# Reading a nanobody interface: what immunity protein 10 asks of a binder

The target is immunity protein 10 from Spirosomataceae; the chain shown may be one domain of it. The binder is a nanobody, a single antibody domain that usually grips with three loops: CDR1, CDR2 and CDR3. Residues are numbered sequentially along each chain, not by an antibody scheme.

Target sequence: MKFSASAVNISKDENDILMIGFLEDENYDNYVVIQFSNDFEEQDKSFNWSKYYLELSKLGGCYSCIDTIILTKKHFEISLNDYGKKVLNYDKISISYDISLEEFTKLQKYINIIFKDEEKIVLKSL

Starting nanobody: QVQLQESGGGLVQPGGSLRLSCAASGTTRPPVLLGWYRQAPGKERELVASIFLTGSPNYAESVEGRFTISRDNVKNTLYLQMNSLKPEDTAMYYCRDFFTDSWGQGTQVTVSS

A model of the two together, with the target as the first chain:
Amino acid sequence: MKFSASAVNISKDENDILMIGFLEDENYDNYVVIQFSNDFEEQDKSFNWSKYYLELSKLGGCYSCIDTIILTKKHFEISLNDYGKKVLNYDKISISYDISLEEFTKLQKYINIIFKDEEKIVLKSL
Amino acid sequence: QVQLQESGGGLVQPGGSLRLSCAASGTTRPPVLLGWYRQAPGKERELVASIFLTGSPNYAESVEGRFTISRDNVKNTLYLQMNSLKPEDTAMYYCRDFFTDSWGQGTQVTVSS
């Protein structure tokens, strides 16, 4: 899956649920959304502690299915792990965008929160 | 720009049911990600449920198994079926389009004996 995002949105609610979204255009052909909750009470009660959910347009979604992320000022690449490849029948998602430095800084911040201390995240500046 | 209007709120007894609706207008295509949020008195707004254009839903733990989110992409309408209502479900309920960060004005749900 490869597309140029015309919309990038990042939000956080009062329960520290983070959502990061990439939307191709008004045609809604391609989108990617990552949802995350960092609630310790959730960790005690379910399998979704420190988990993220990845939704790919038309393909569906999976939990904890990302192997590698490459993030630059102009590009966001997701490589799926073996579980994600099996569930979604896809290897890699490549997204290009034209966002401000402020928006990019926010994106980096929230990606680091979602995937903190994970060796599989490769962050590149510009 | 999408415009959102909620309806279907009201007063209901504990254990009762309500169905909320949210009409989306001002767009030629259905929004990709829609959600219901709620705000109880003295609390901040929290996510209740969300649903993708594909029909993939997600629920807050507090409502899972009791609430069902759905959407009609032809009518461009979002729904929340609320069953087994509890007093702690009392709140103003809001509809949101994630990608435009658009919100409706809200509909009040009151669960009281």

The structures here are computed, and so are the outcomes: each is a predicted change in binding, not a measured one. Whether any of these designs really binds is unknown.

In the starting model, the nanobody lies mostly across target strands. In CDR3, Phe98 packs on the target's Asn9, Met19 and Gly21, and its backbone hydrogen-bonds to Asn9. Its neighbour Phe99 packs on target Gly21, Phe22, Leu23 and Val33. In CDR2, Phe52 packs on target Tyr31, Val33 and Glu55, while Asn58 hydrogen-bonds to Gln35. In CDR1, Arg29 and Val32 lie against target Tyr28. The framework helps too: Glu46 hydrogen-bonds to target Asn15, and the backbone of Leu47 to Asp13.

Each mutant below is made from the best design so far and compared with it.

## Leu33→Glu with Asn58→Phe

Q: Does combining Leu33→Glu in CDR1 with Asn58→Phe in CDR2 favour binding or disfavour it?

A: It disfavours it, by prediction, so the starting design stays the best so far. Leu33 makes only slight contact with target Met19 and Val33, and Asn58 hydrogen-bonds to target Gln35. The model finds no reliable placement for the mutant, so its new contacts can't be read. One plausible reason is that Glu33 brings a charge to a greasy patch, but the pair is not separated here.

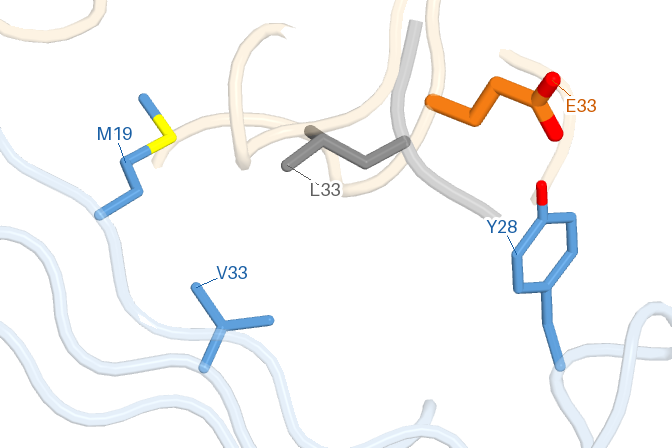
Close-up of Leu33→Glu near target Met19, Tyr28 and Val33, with the old side chain gray, the new one orange and the target's residues blue. Dashes in these pictures mark polar contacts in a single prediction; the description keeps to bonds found in a majority of the models.

## Leu33→Met with Phe52→Tyr

Q: I am working through a panel of designs and would really appreciate your view: do Leu33→Met and Phe52→Tyr together make the binder stick better to the target?

A: No, the prediction is that they make binding worse, and neither is kept. Leu33 grazes target Met19 and Val33, while Phe52 packs on target Tyr31, Val33 and Glu55. Both mutations are modest: one greasy side chain for another, and one aromatic ring for another with an added hydroxyl. The mutant's placement is uncertain, and the contacts do not explain the loss.

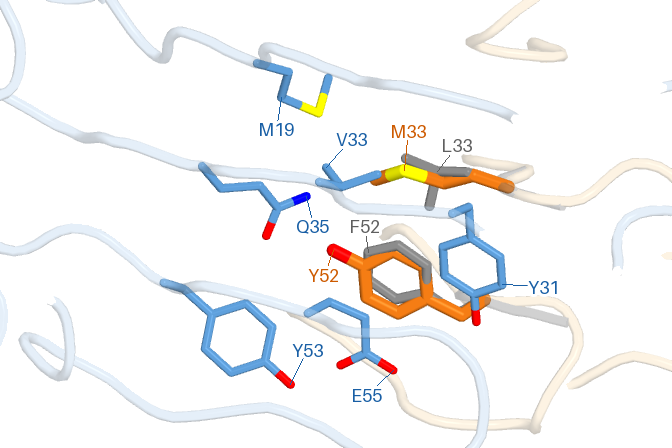
Close-up of Phe52→Tyr and Leu33→Met, laid onto the earlier design's pose, with target Met19, Tyr31, Val33, Gln35, Tyr53 and Glu55.

## Thr27→Tyr with Asn58→Met

Q: Is the effect of Thr27→Tyr plus Asn58→Met on affinity positive, negative, or null?

A: Null, as far as the prediction can tell, and the best design so far is unchanged. Residue 27, in CDR1, has no steady contact with the target before or after. At 58, the hydrogen bond to target Gln35 gives way to Met58 packing on that same Gln35. Perhaps the polar contact lost and the greasy contact gained roughly cancel.

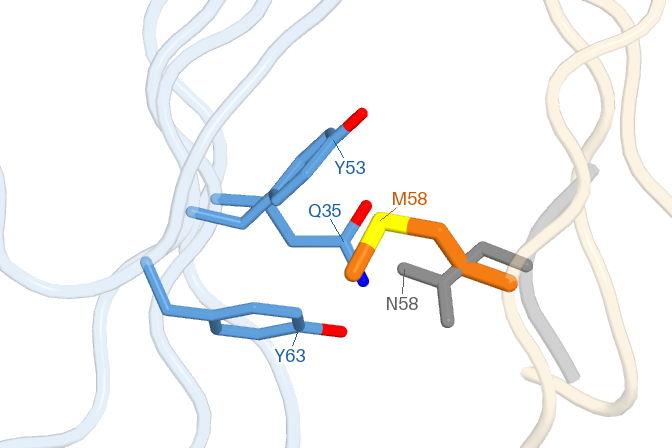
Close-up of Asn58→Met with target Gln35, Tyr53 and Tyr63.

## Phe98→Lys

Q: Could you give me your best estimate of whether Phe98→Lys strengthens, weakens or preserves binding to the target?

A: It weakens it, by this computed estimate, and Phe98 stays. This CDR3 residue packs on target Asn9, Met19 and Gly21, with a backbone hydrogen bond to Asn9. No dependable arrangement emerges for the mutant. The likely reason is that lysine swaps an aromatic ring for a charged chain, which suits the surface around Met19 poorly. Here the mutation stands alone, so the predicted loss belongs to it.

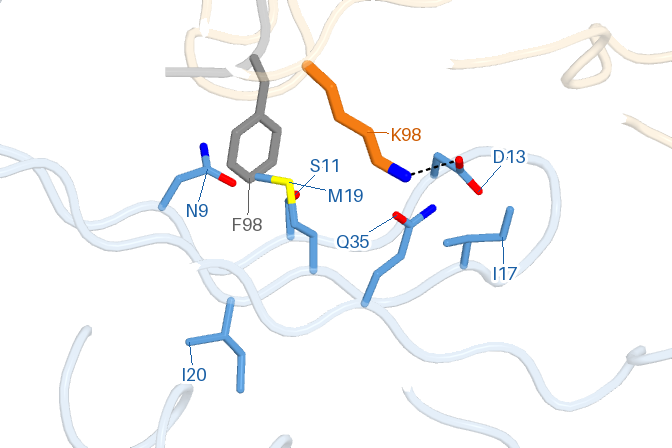
Close-up of Phe98→Lys with target Asn9, Ser11, Asp13, Ile17, Met19, Ile20 and Gln35.

## Ser56→Asp with Phe98→Tyr

Q: Does pairing Ser56→Asp in CDR2 with Phe98→Tyr in CDR3 favour binding or disfavour it?

A: It disfavours it, according to the prediction, and the best design so far stands. Ser56 only brushes target Tyr53 and Glu55, whereas Phe98 is well packed on Asn9, Met19 and Gly21. The mutant's contacts can't be trusted. Asp56 would put a negative charge near the target's negative Glu55, a possible cause, but Tyr98 could equally be at fault.

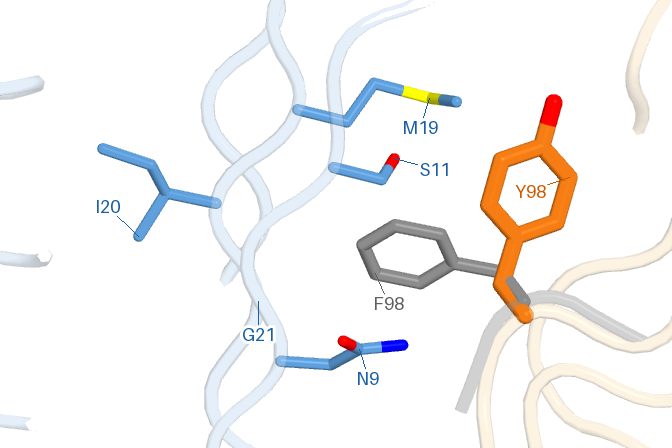
Close-up of Phe98→Tyr, laid onto the earlier design's pose, with target Asn9, Ser11, Met19, Ile20 and Gly21.

## Pro30→Arg with Asn58→Lys

Q: I am comparing several variants and would value your view: do Pro30→Arg and Asn58→Lys make the binder stick better to the target?

A: No, they are predicted to make binding worse, and both are set aside. Pro30, in CDR1, touches target Tyr28 only lightly; Asn58 hydrogen-bonds to target Gln35. Both mutations add positive charge, but the model does not settle on how the mutant sits. The contacts therefore can't say which one hurts, or why.

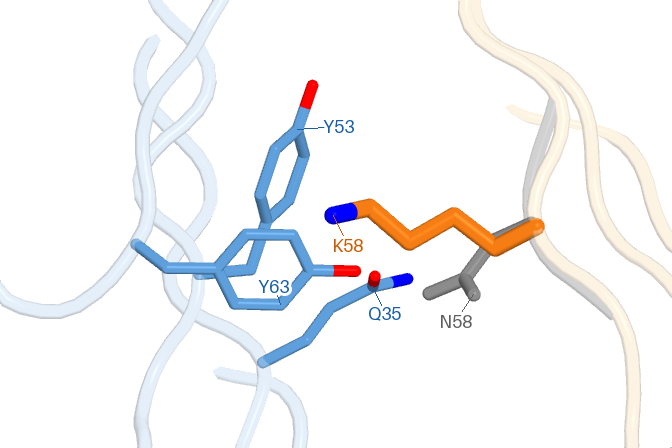
Close-up of Asn58→Lys, laid onto the earlier design's pose, with target Gln35, Tyr53 and Tyr63.

## Arg29→Lys, Val32→Ile and Asn58→Phe

Q: Is the effect of Arg29→Lys, Val32→Ile and Asn58→Phe, taken together, positive, negative, or null for affinity?

A: Positive, and by a large predicted margin, so all three mutations are carried forward. Lys29 keeps its predecessor's packing on target Asn27 and Tyr28. Ile32 still packs on Tyr28 and Tyr31 and adds Leu23. Phe58 gives up the hydrogen bond to Gln35 and packs on target Ile17 and Ser37. Elsewhere, Ser50 gains a hydrogen bond to Gln35, while Phe52 loses its packing on Tyr31. Larger greasy side chains at 32 and 58 may explain the gain, though the three are not tested apart.

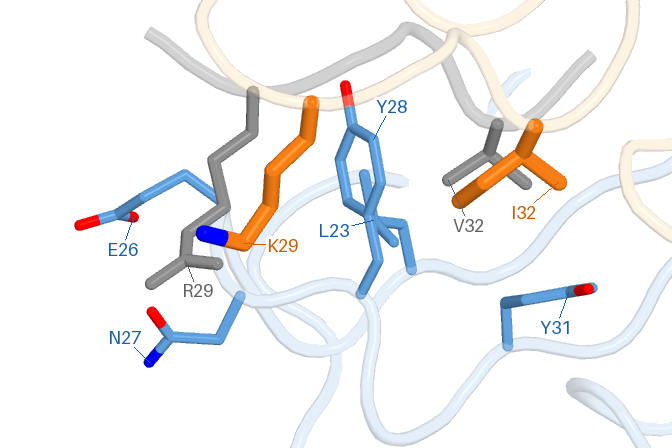
Close-up of Arg29→Lys and Val32→Ile with target Leu23, Glu26, Asn27, Tyr28 and Tyr31.

## Ser56→Thr

Q: Could you estimate whether Ser56→Thr strengthens, weakens or preserves binding to the target?

A: It strengthens it, by this predicted estimate, and Thr56 joins the best design so far. Ser56 has only slight contact with target Tyr53 and Glu55; Thr56 packs properly on Tyr53. Threonine keeps serine's hydroxyl and adds a methyl group, and that small extra bulk probably helps it meet the tyrosine.

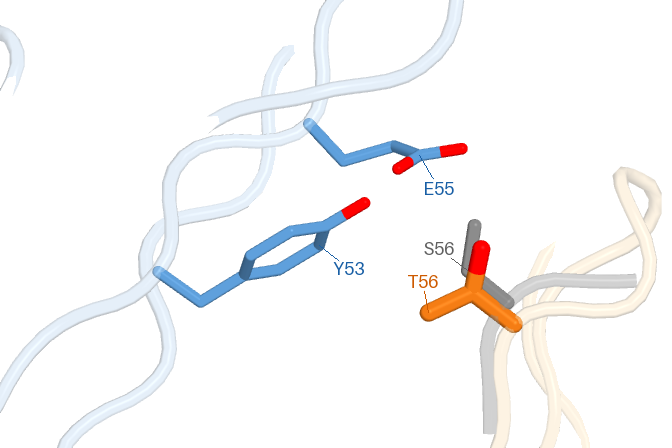
Close-up of Ser56→Thr with target Tyr53 and Glu55.

## Phe98→Tyr, with Thr56 in place

Q: Does Phe98→Tyr, now on its own, favour binding or disfavour it?

A: It disfavours it, and the predicted loss is large, so Phe98 is retained. Phe98 packs on target Asn9, Met19, Ile20 and Gly21 and has its backbone hydrogen bond to Asn9. Tyr98 keeps only the packing on Met19. Framework hydrogen bonds from Arg45, Glu46 and Leu47 to target Glu14, Asn15 and Asp13 also vanish, despite small gains at Leu33, Thr54 and Thr56. The added hydroxyl is probably unwelcome in this greasy contact.

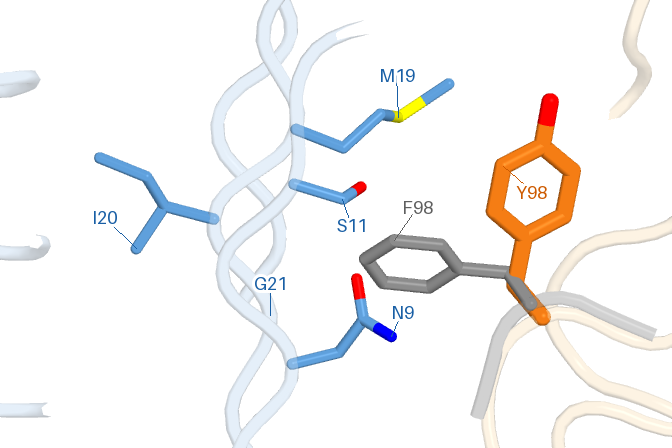
Close-up of Phe98→Tyr with target Asn9, Ser11, Met19, Ile20 and Gly21.

## Ile32→Leu with Phe98→Gly

Q: I have another design to weigh and would appreciate your view: do Ile32→Leu and Phe98→Gly make the binder stick better to the target?

A: No, they make predicted binding far worse, and the best design so far is kept. Ile32 packs on target Tyr28 and Tyr31; Phe98 packs on Asn9, Met19, Ile20 and Gly21. The mutant has no clear placement. Glycine removes the whole aromatic side chain at 98, a likely source of the loss, but the part played by Leu32 stays unknown.

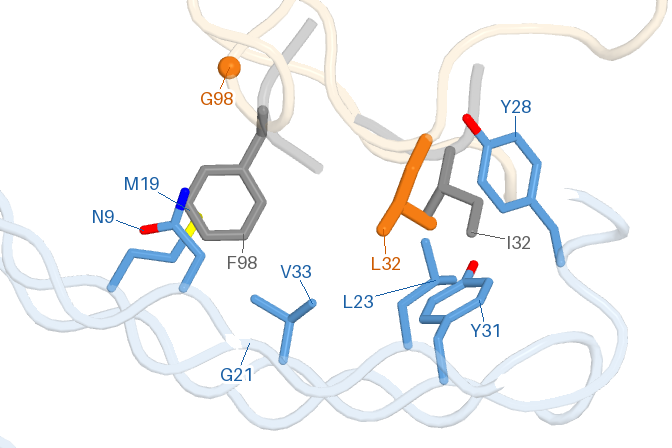
Close-up of Phe98→Gly and Ile32→Leu with target Asn9, Met19, Gly21, Leu23, Tyr28, Tyr31 and Val33.

## Pro30→Phe, Pro31→Asp and Ile32→Met

Q: Is the effect of the CDR1 trio Pro30→Phe, Pro31→Asp and Ile32→Met on affinity positive, negative, or null?

A: Negative, by prediction, and none of the three is adopted. Pro30 and Pro31 each touch target Tyr28 lightly. Phe30 finds no steady contact, while Asp31 packs on Tyr28. Met32 keeps only a faint touch on Tyr28, where Ile32 packs on both Tyr28 and Tyr31. Lys29 trades its packing on Tyr28 for a hydrogen bond to the backbone of Asn27, and Ser50 loses its hydrogen bond to Gln35. The weakened contact at 32 may contribute, but the trio isn't separated.

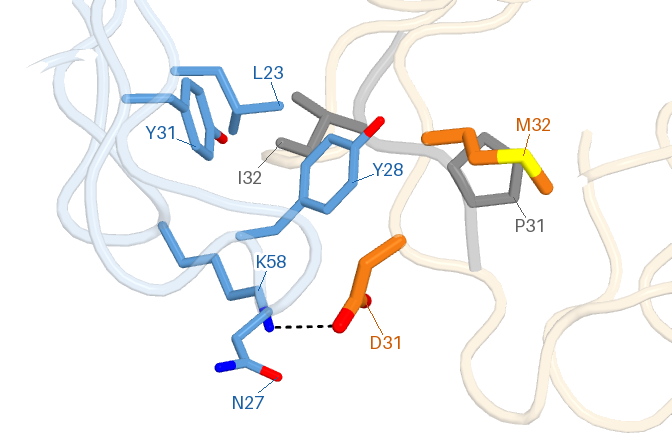
Close-up of Ile32→Met and Pro31→Asp with target Leu23, Asn27, Tyr28, Tyr31 and Lys58.

## Ile32→Trp with Arg96→Ser

Q: What is your best estimate: do Ile32→Trp and Arg96→Ser strengthen, weaken or preserve binding to the target?

A: They weaken it, and by a wide margin in this prediction, so Ile32 and Arg96 remain. Ile32 packs on target Tyr28 and Tyr31, and Arg96, in CDR3, hydrogen-bonds to target Ser11. The mutant's pose is too uncertain to read. Tryptophan may be too bulky for the place isoleucine fills, but the shorter Ser96 could also be responsible.

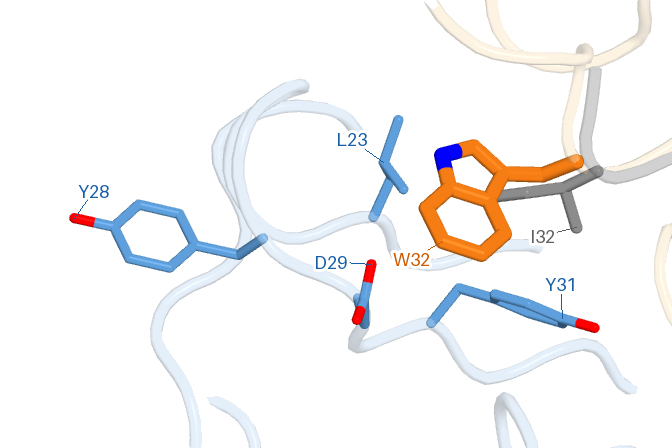
Close-up of Ile32→Trp with target Leu23, Tyr28, Asp29 and Tyr31.

## Ile32→Trp with Phe99→Asp

Q: Does Ile32→Trp together with Phe99→Asp favour binding or disfavour it?

A: It disfavours it strongly, by prediction, and the best design so far holds. Phe99 packs on target Gly21, Phe22, Leu23 and Val33, and Ile32 on Tyr28 and Tyr31. No trustworthy pose replaces these contacts. Putting a negative charge where Phe99 meets greasy residues is a likely problem, though Trp32 clouds the verdict.

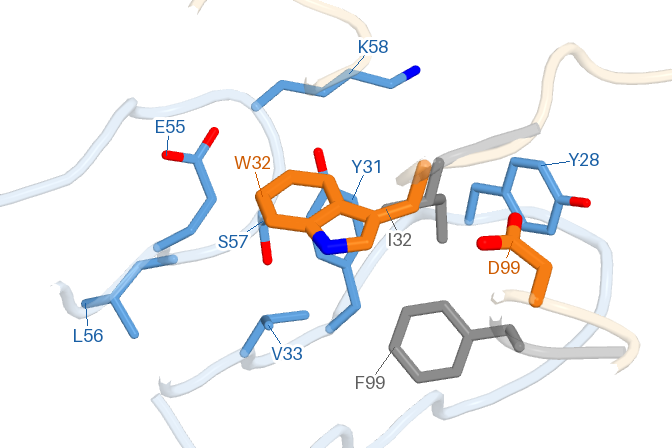
Close-up of Phe99→Asp and Ile32→Trp, laid onto the earlier design's pose, with target Tyr28, Tyr31, Val33, Glu55, Leu56, Ser57 and Lys58.

## Ser50→Asn with Phe52→Tyr

Q: I would be glad of your view on this CDR2 pair: do Ser50→Asn and Phe52→Tyr make the binder stick better to the target?

A: Yes, they are predicted to improve binding, and both are carried forward. Asn50 keeps the hydrogen bond to target Gln35 that Ser50 makes. Tyr52 keeps the packing on Val33, Tyr53 and Glu55 and adds a hydrogen bond to Gln35. The likely benefit is that tyrosine retains the aromatic ring while its hydroxyl offers something polar, but the two mutations are not tested apart.

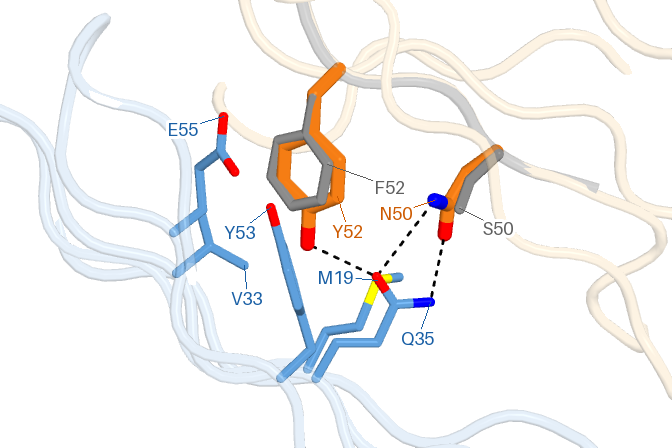
Close-up of Phe52→Tyr and Ser50→Asn with target Met19, Val33, Gln35, Tyr53 and Glu55.

## Phe58→Ser with Phe98→Lys

Q: Is the effect of Phe58→Ser plus Phe98→Lys on affinity positive, negative, or null?

A: Negative, with a large predicted loss, and both phenylalanines stay. Phe58 now packs on target Gln35 and Tyr63, and Phe98 on Asn9, Met19 and Gly21. The model gives the mutant no convincing placement. Two aromatic side chains disappear at once, which probably costs much of the packing, but their shares can't be divided.

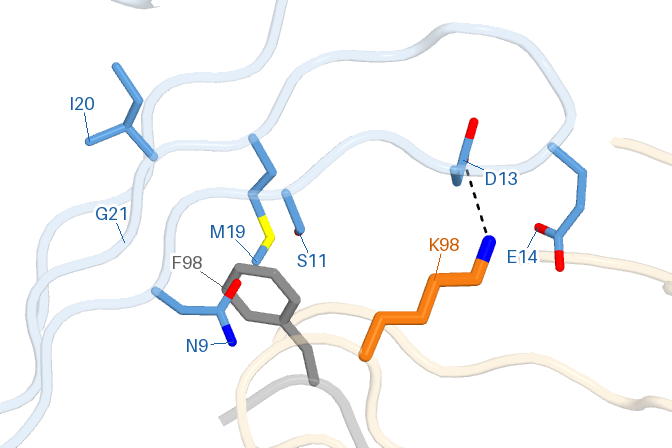
Close-up of Phe98→Lys with target Asn9, Ser11, Asp13, Glu14, Met19, Ile20 and Gly21.

## Phe98→Tyr, with Asn50 and Tyr52 in place

Q: Could you give me your best estimate of whether Phe98→Tyr strengthens, weakens or preserves binding in this newer design?

A: It weakens it greatly, by this predicted estimate, and Phe98 is kept. Tyr98 gains a hydrogen bond to target Ser11 and still packs on Met19, but it loses Asn9 and Gly21. The whole pose shifts, and framework contacts from Arg45 and Glu46 to target Glu14 and Asn15 are lost. The new polar contact apparently does not repay the lost packing.

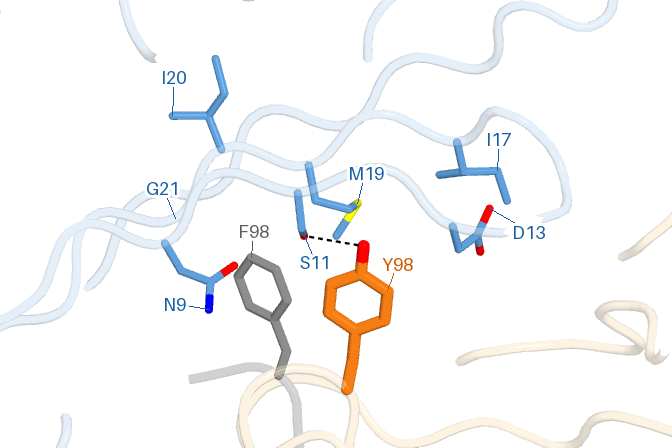
Close-up of Phe98→Tyr with target Asn9, Ser11, Asp13, Ile17, Met19, Ile20 and Gly21.

## Pro30→Ile, Ile32→Tyr and Phe98→His

Q: Does the trio Pro30→Ile, Ile32→Tyr and Phe98→His favour binding or disfavour it?

A: It disfavours it, and the predicted drop is large, so none is adopted. Pro30 brushes target Tyr28, Ile32 packs on Tyr28 and Tyr31, and Phe98 packs on Asn9, Met19 and Gly21. The mutant's own contacts remain unclear. Histidine is smaller and more polar than phenylalanine, a plausible handicap at 98, but the other two mutations may share the blame.

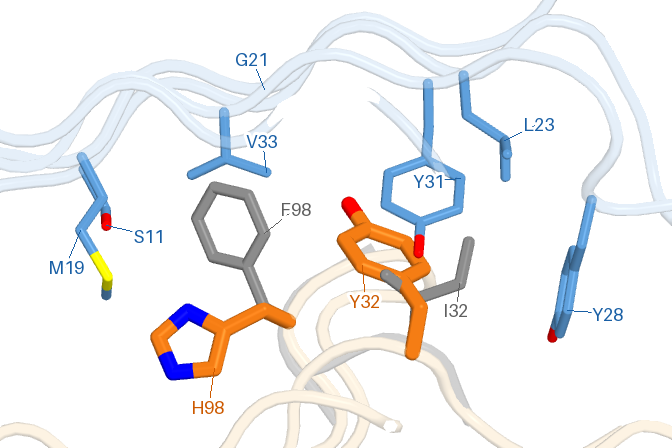
Close-up of Ile32→Tyr and Phe98→His, laid onto the earlier design's pose, with target Ser11, Met19, Gly21, Leu23, Tyr28, Tyr31 and Val33.

## The best design overall

The best design is the one carrying Arg29→Lys, Val32→Ile, Ser50→Asn, Phe52→Tyr, Ser56→Thr and Asn58→Phe. It is predicted to bind far better than the starting nanobody.

Final nanobody: QVQLQESGGGLVQPGGSLRLSCAASGTTKPPILLGWYRQAPGKERELVANIYLTGTPFYAESVEGRFTISRDNVKNTLYLQMNSLKPEDTAMYYCRDFFTDSWGQGTQVTVSS

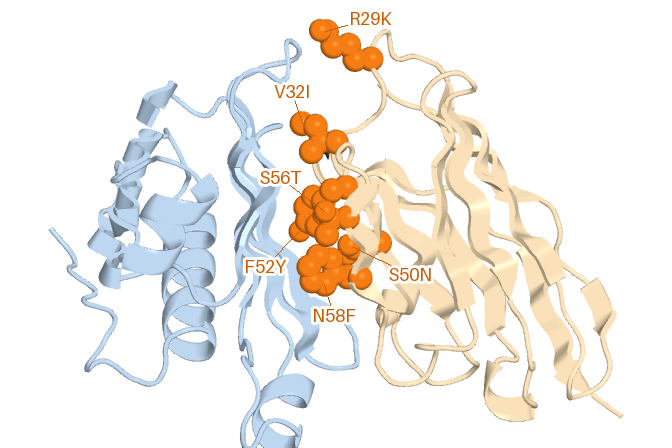
The whole final complex, with the target pale blue, the binder pale orange, and the side chains that differ from the start shown as orange spheres.

## What this target wants from a binder

The predictions favour phenylalanine at binder position 98, against target Asn9, Met19 and Gly21. This is the firmest lesson: lysine and tyrosine each lose there when tested alone. Glycine and histidine also lose, though in company. Avoid charge or added polarity at this spot.

Phe99 is best kept as a greasy aromatic against target Gly21, Phe22, Leu23 and Val33; aspartate fails there, but only alongside Trp32. Arg96 is worth keeping with similar caution, since its one replacement was also paired with Trp32.

In CDR2, the predictions favour side chains that pack while respecting the polar Gln35. Threonine at 56, tested alone, helps by packing on target Tyr53. Asn50 and Tyr52 gain as a pair, although Tyr52 loses when joined with Met33. At 58, phenylalanine belongs to a winning trio but also to a losing pair with Glu33; methionine is neutral beside Tyr27, and lysine and serine appear only in losing combinations.

In CDR1, isoleucine at 32 suits target Tyr28 and Tyr31 in the best design. Leucine, methionine, tryptophan and tyrosine all lose there, but never alone, so the preference is tentative. Lys29 preserves Arg29's contacts. Leu33 is best left in place, as both glutamate and methionine lose in pairs.

Finally, protect the framework's contacts with target Asp13, Glu14 and Asn15. Some of them disappear when Phe98 becomes tyrosine, a reminder that one poor side chain can go with losses well beyond its own position.